The target is the molybdopterin synthase sulfur carrier subunit from Bacteroidota.

Target sequence: MGINVLLFGQVADITGKDILKIPVVKNTNELNQLLEKTYPALKSIKYSIAVNKKVIQENTALHNEDTVAILPPFSGG

Starting nanobody, numbered sequentially along its chain: QLQLVESGGGLVQAGGSMRLSCAASRNITDYLKGWHRQAPGKQRELVAKIFKWLILYADSVKGRFTISRDNTKNTVYLQMNSLKVEDTAVYYCAALSPDTEVYYWGQGTQVTVSS

Structure prediction before any mutation:
């Protein structure tokens, strides 16, 4: 139960994780805040969030069992 | 306890193709699945990983390698095309449970690409 968070490239390197299971948060802004509180080094890099195969451009609601990817800057990782 | 067994490795000429398979001893549908490789004297590196709708490849294999799975057979595949000598390595299947964060690894299969 919760949200699956996949971590790629530099994001995976910083956190030491390939995947995290976290408690459900209401939206991607809250997800961002939680991740940056847990891993402060993420504040110093640009990353994108993808929900349901789409890179989001705005605050997006999250639900139980959603899969979210945290993507580093363009070079792929 | 989860066991992973790789097969399909061997010797192949540069430019050739090879398909690796990884059989799991039980259901791995909800696991983060992937292929890693280790060349002599180098650190093990990610080749490809798959979780639900997400697939990621290392830059060095993009466009040449394809990861796939068959959840009903508890099997993960790696199709390797346009093989290069630098692809020579022991290839390991991996599965990670997001709930327990325990990694499971196979024993590896050797892939040797000759020029």
């Amino acid at each position: 139960m919760g949200i699956n968070v996949l971590l790629f490239g530099q994001v995976a390197d910083i956190t030491g994780k390939d995947i995290l299971k976290i408690p459900v948060v209401k939206n991607t802004n809250e997800l961002n805040q939680l991740l940056e509180k847990t891993y402060p080094a993420l504040k110093s890099i640009k990353y994108s969030i993808a929900v349901n195969k789409k890179v989001i451009q705005e605050n997006t609601a999250l639900h139980n069992e959603d899969t979210v990817a945290i993507l580093p800057p363009f070079s792929g990782g | 306890q989860l066991q992973l067994v790789e097969s399909g490795g061997g010797l192949v000429q540069a430019g050739g193709s090879m398909r690796l398979s990884c059989a799991a001893s039980r259901n791995i549908t909800d696991y983060l699945k992937g292929w890693h490789r280790q060349a002599p004297g180098k650190q093990r590196e990610l080749v490809a990983k798959i979780f639900k709708w997400l697939i990621l490849y290392a830059d060095s294999v993009k466009g040449r390698f394809t990861i796939s799975r068959d959840n009903t057979k508890n099997t993960v595949y790696l199709q390797m095309n346009s093989l290069k000598v630098e692809d020579t390595a022991v290839y390991y299947c991996a599965a990670l449970s997001p709930d327990t964060e325990v990694y499971y690894w196979g024993q590896g299969t050797q892939v040797t690409v000759s020029s």

All structures and binding changes described here are computed predictions, not measurements.

## Variant 1: Y103R

Y103R leaves predicted affinity about level with the starting design, which is the first reference. In the binder's CDR3, Tyr103 hydrogen-bonds to target Asp18. Arginine could in principle pair with that carboxylate, but the variant's pose is too uncertain to tell.

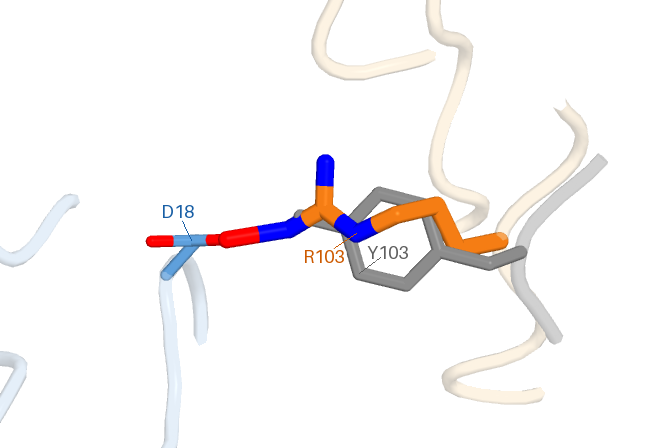
Y103R near target Asp18, with the old side chain in gray, the new one in orange and the target in blue. Each close-up shows one of several predicted models, with close polar atoms joined by dashes; some don't hold up in repeat predictions, and the text doesn't count them.

## Variant 2: D99E/Y103D

The calculation is essentially indifferent to D99E/Y103D. The mutations lengthen binder Asp99, which forms a salt bridge with target Lys21, and replace the tyrosine that bonds to target Asp18 with an acid. Neither new side chain can be placed reliably, and the reference stands.

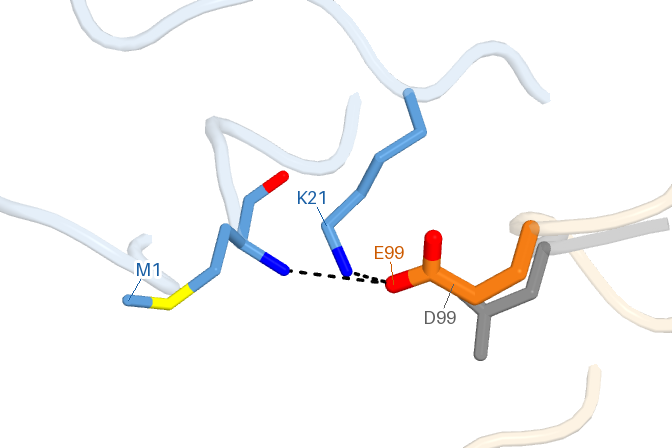
The D99E mutation with target Met1 and Lys21.

## Variant 3: W53L

W53L underperforms the reference in silico. Trp53, in CDR2, rests against target Asn52, Lys53 and Thr67. The variant's geometry is unresolved, but leucine probably cannot cover the surface that a broad indole ring does.

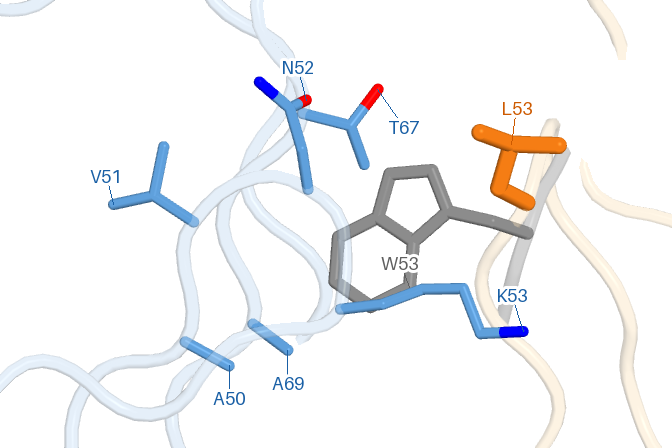
W53L beside target Ala50 through Lys53, Thr67 and Ala69.

## Variant 4: L32V

Predicted affinity is lower with L32V. In CDR1, Leu32 lies against target Asp18 and Ile19. Valine is one carbon shorter and may fit them less well, though there is no dependable pose to confirm this.

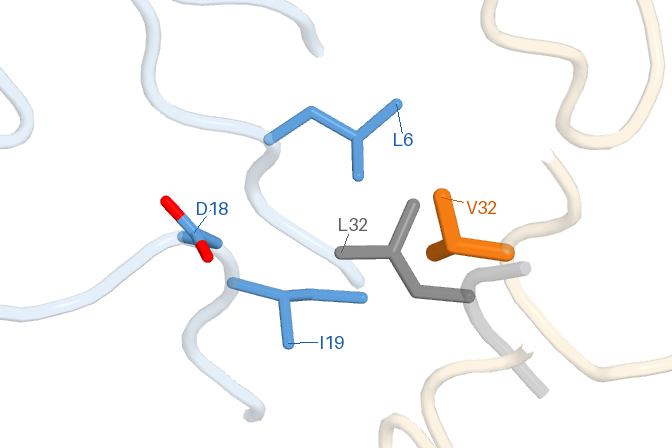
L32V with target Leu6, Asp18 and Ile19.

## Variant 5: F51L/Y103I

The calculation disfavors F51L/Y103I. Phe51 in CDR2 spans target Asn4, Leu6, Ile19 and Thr67, all on strands. The variant gives up both that ring and the hydroxyl of binder Tyr103. Its own contacts are uncertain, and the loss cannot be assigned to either mutation alone.

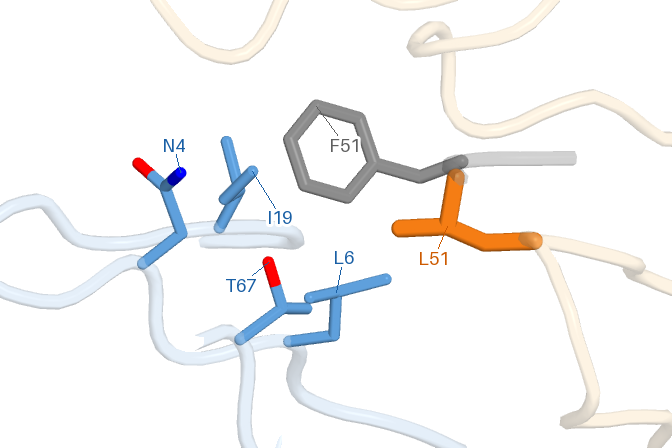
The F51L mutation among target Asn4, Leu6, Ile19 and Thr67.

## Variant 6: L32F

L32F also lowers predicted affinity. The phenyl ring has no trustworthy placement, but it may be too bulky for the spot where leucine meets target Asp18 and Ile19. Since valine underperforms too, fit seems to matter more than hydrophobicity alone.

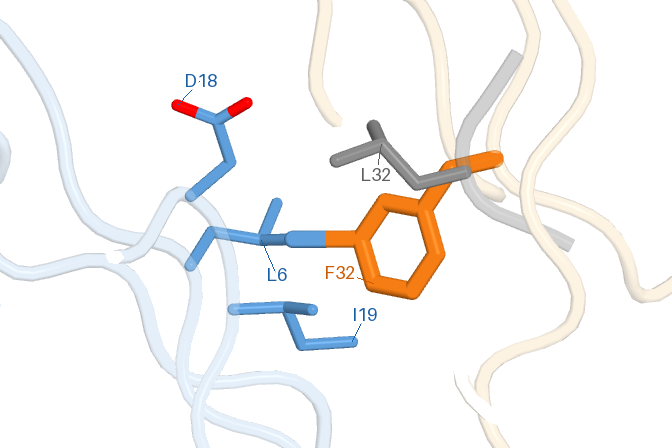
L32F alongside target Leu6, Asp18 and Ile19.

## Variant 7: K52L

With K52L, the binder underperforms in silico. Its CDR2 residue Lys52 only grazes target Asn4 and Thr67, and the leucine's position is unclear, so contacts do not explain the result. These polar neighbors may be poor partners for a purely hydrophobic side chain.

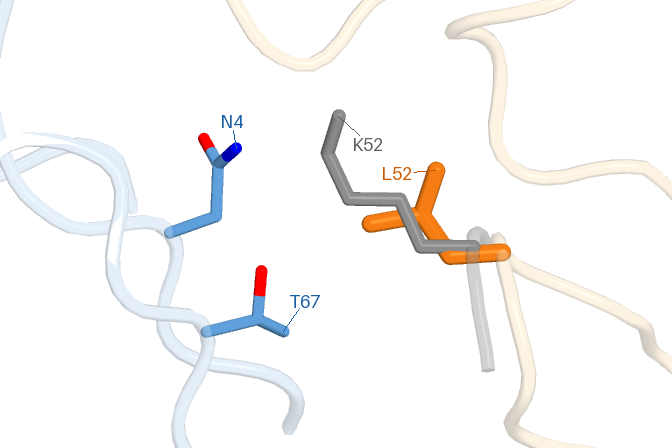
K52L near target Asn4 and Thr67.

## Variant 8: L32H

L32H is disfavored by the calculation. Histidine puts a polar ring where leucine touches target Asp18 and Ile19. No reliable pose emerges, but imidazole is plausibly a poorer match for the hydrocarbon side chain of that isoleucine.

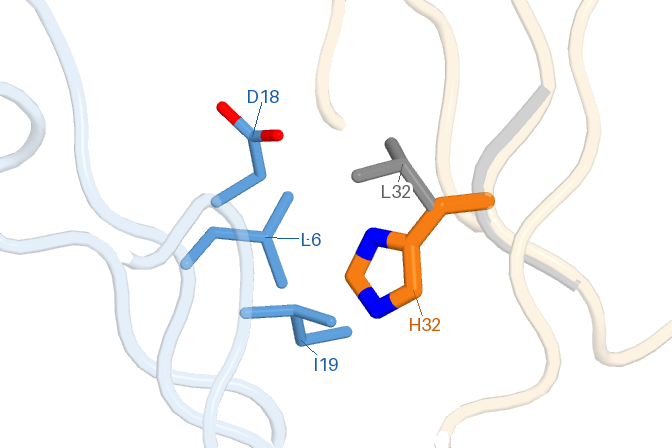
L32H laid onto the reference pose, with target Leu6, Asp18 and Ile19.

## Variant 9: L56M

Predicted affinity hardly moves with L56M. Leu56 in CDR2 leans on target Phe8, and the longer methionine keeps that contact while reaching target Leu71. The extra reach brings no evident benefit, so the starting design remains the reference.

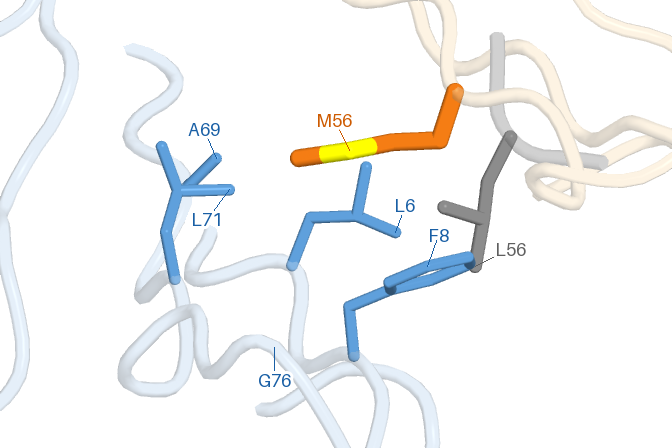
L56M with target Leu6, Phe8, Ala69, Leu71 and Gly76.

## Variant 10: L54F/Y103K

L54F/Y103K outperforms the starting design in silico and becomes the reference. In CDR2, Leu54 contacts target Leu6 and Ala69, and phenylalanine extends this to target Thr67. Binder Lys103 only brushes target Asp18, where tyrosine made a hydrogen bond. Broader packing or a positive charge near the acid could each help, but this variant cannot separate them.

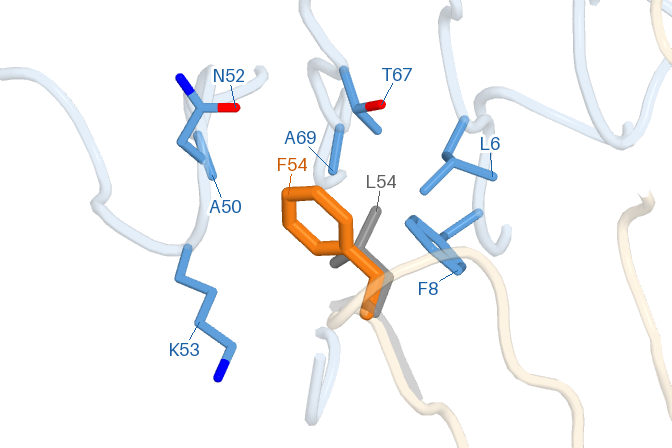
The L54F mutation amid target residues including Leu6, Phe8, Thr67 and Ala69.

## Variant 11: E101Q

Predicted affinity is higher with E101Q, which is carried forward. Glu101 in CDR3 forms a salt bridge with target Lys17, whereas glutamine hydrogen-bonds to the backbone of target Ile19. Binder Trp53 also gains contact with target Val51. Unlike a carboxylate, an amide can donate a hydrogen bond, and a strand backbone may be a steadier partner than a flexible loop lysine.

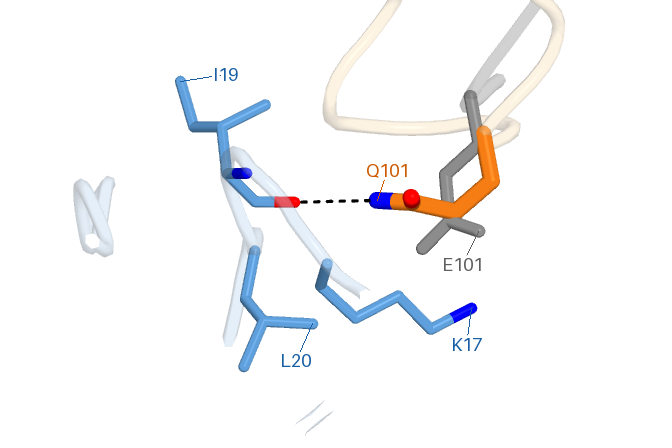
E101Q beside target Lys17, Ile19 and Leu20.

## Variant 12: F54V

The calculation favors F54V, and the reference now takes valine. In the preceding reference, binder Phe54 touches target Leu6, Phe8 and Ala69; valine keeps Leu6 and Phe8 but lets go of Ala69. The contacts alone do not explain the gain, though a compact side chain may settle more easily on this hydrophobic patch. A mutation accepted as part of a pair need not be the best choice at its position.

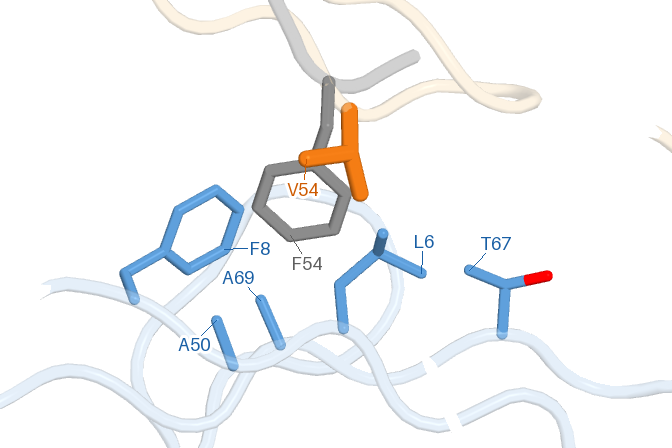
F54V with target Leu6, Phe8, Ala50, Thr67 and Ala69.

## Variant 13: K52D

K52D raises predicted affinity and joins the reference. Binder Lys52 simply rests against target Thr67, while aspartate both touches it and forms a hydrogen bond. A short acceptor appears well suited to this threonine. The gain comes even though binder Asp99 loses its salt bridge with target Lys21.

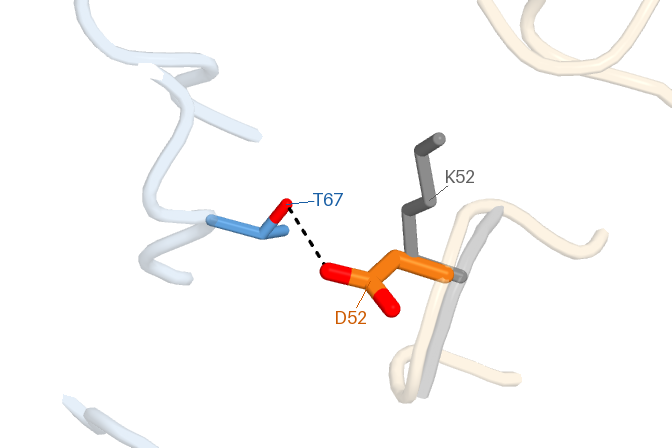
K52D next to target Thr67.

## Variant 14: L32I

L32I underperforms the reference by a wide margin in silico. Isoleucine meets target Asp18 and Ile19 just as leucine does, but binder Leu96 in CDR3 loses contact with that same Ile19. Branching closer to the backbone may disturb the shared packing, although the visible change is small for so large a drop.

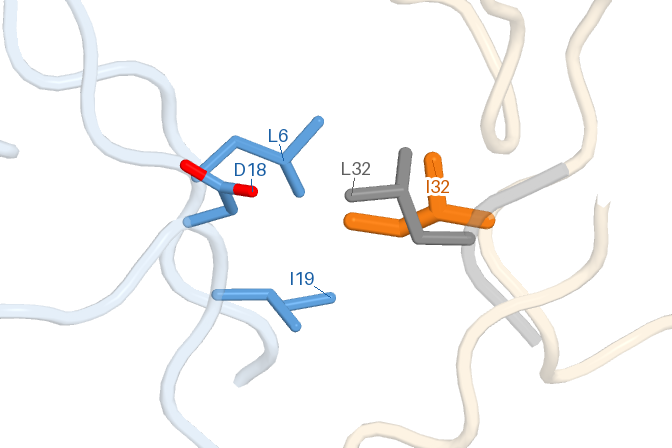
L32I against target Leu6, Asp18 and Ile19.

## Variant 15: W53D

Predicted affinity is far lower with W53D. In the reference, binder Trp53 covers target Ala50 through Lys53, Thr67 and Val68, and hydrogen-bonds to the Thr67 backbone. Aspartate offers only a hydrogen bond from its own backbone to target Lys53.

The effects spread: binder Asp52 parts from target Thr67, and binder Val54 shifts from target Phe8 to Thr67. New contacts, including a bond from binder Lys49 to the backbone of target Leu7, do not compensate. The indole probably helps seat the whole CDR2 loop.

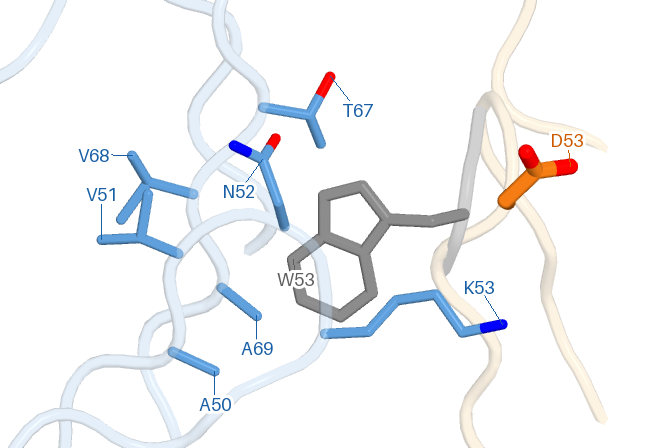
W53D with target Ala50 through Lys53 and Thr67 through Ala69.

## Variant 16: D52K/V54L

D52K/V54L, which restores two starting residues, is strongly disfavored by the calculation. Binder Lys52 scarcely reaches target Thr67 and lacks the aspartate's hydrogen bond, while binder Leu54 keeps target Leu6 and Phe8 and adds Ala69. Between them, Trp53 loses target Val51 and its bond to the Thr67 backbone. Short flanking residues may let the tryptophan sit better, though the two mutations' shares are not resolved here.

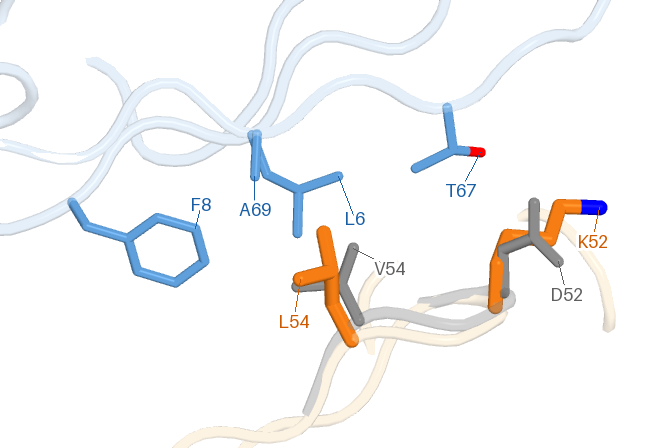
D52K/V54L with target Leu6, Phe8, Thr67 and Ala69.

## Variant 17: F51W

F51W sharply lowers predicted affinity. Tryptophan retains the phenylalanine's contacts with target Asn4, Leu6, Ile19 and Thr67, and even adds a hydrogen bond to Thr67. Contacts therefore fail to account for the loss; one possibility is that the larger ring strains a closely fitted site.

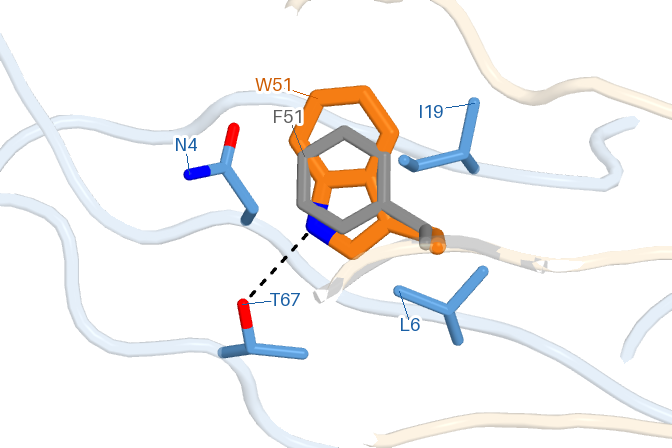
F51W among target Asn4, Leu6, Ile19 and Thr67.

## Variant 18: D99E

D99E performs on a par with the reference in silico and is not kept. Binder Asp99 is barely within reach of target Lys21, whereas the longer glutamate lies against it and forms a salt bridge. Together with the K52D result, this suggests that the ion pair contributes little.

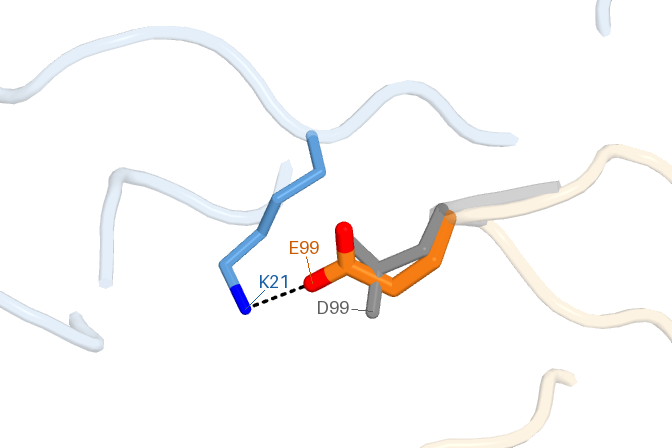
D99E beside target Lys21.

## What the target wants from a binder

The best design overall is variant 13, which carries K52D/L54V/E101Q/Y103K. Its predicted affinity is far higher than that of the start, and its interface is modelled with confidence.

Final sequence: QLQLVESGGGLVQAGGSMRLSCAASRNITDYLKGWHRQAPGKQRELVAKIFDWVILYADSVKGRFTISRDNTKNTVYLQMNSLKVEDTAVYYCAALSPDTQVKYWGQGTQVTVSS

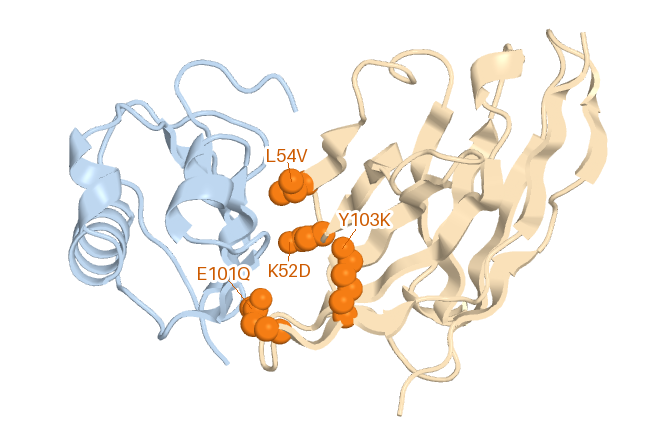
The final complex, with the target pale blue, the binder pale orange and side chains that differ from the start as orange spheres.

The predictions favor a CDR2 with two aromatic anchors: Phe51 on the target's strands, and Trp53 across target residues 50 to 53, Thr67 and Val68. Flanking the tryptophan, they prefer a short hydrogen-bond acceptor, Asp52, for target Thr67 and a compact hydrophobic residue, Val54, for target Leu6 and Phe8. Leucine and methionine serve about equally at binder position 56. Binder Lys49, never varied, touches target Phe8 and pairs with target Asp18.

Around target Ile19, the favored binder packs Leu32, Leu96 and Pro98 and offers a neutral amide, Gln101, to the backbone. Binder positions 99 and 103 appear tolerant, and the benefit of Lys103 alone is untested.

The calculations argue against replacing Leu32, even with its isomer, shrinking Trp53, enlarging Phe51 or putting leucine at position 52. Across this series, they appear to reward well-matched shape and well-placed hydrogen bonds more than added bulk or salt bridges to the target's lysines.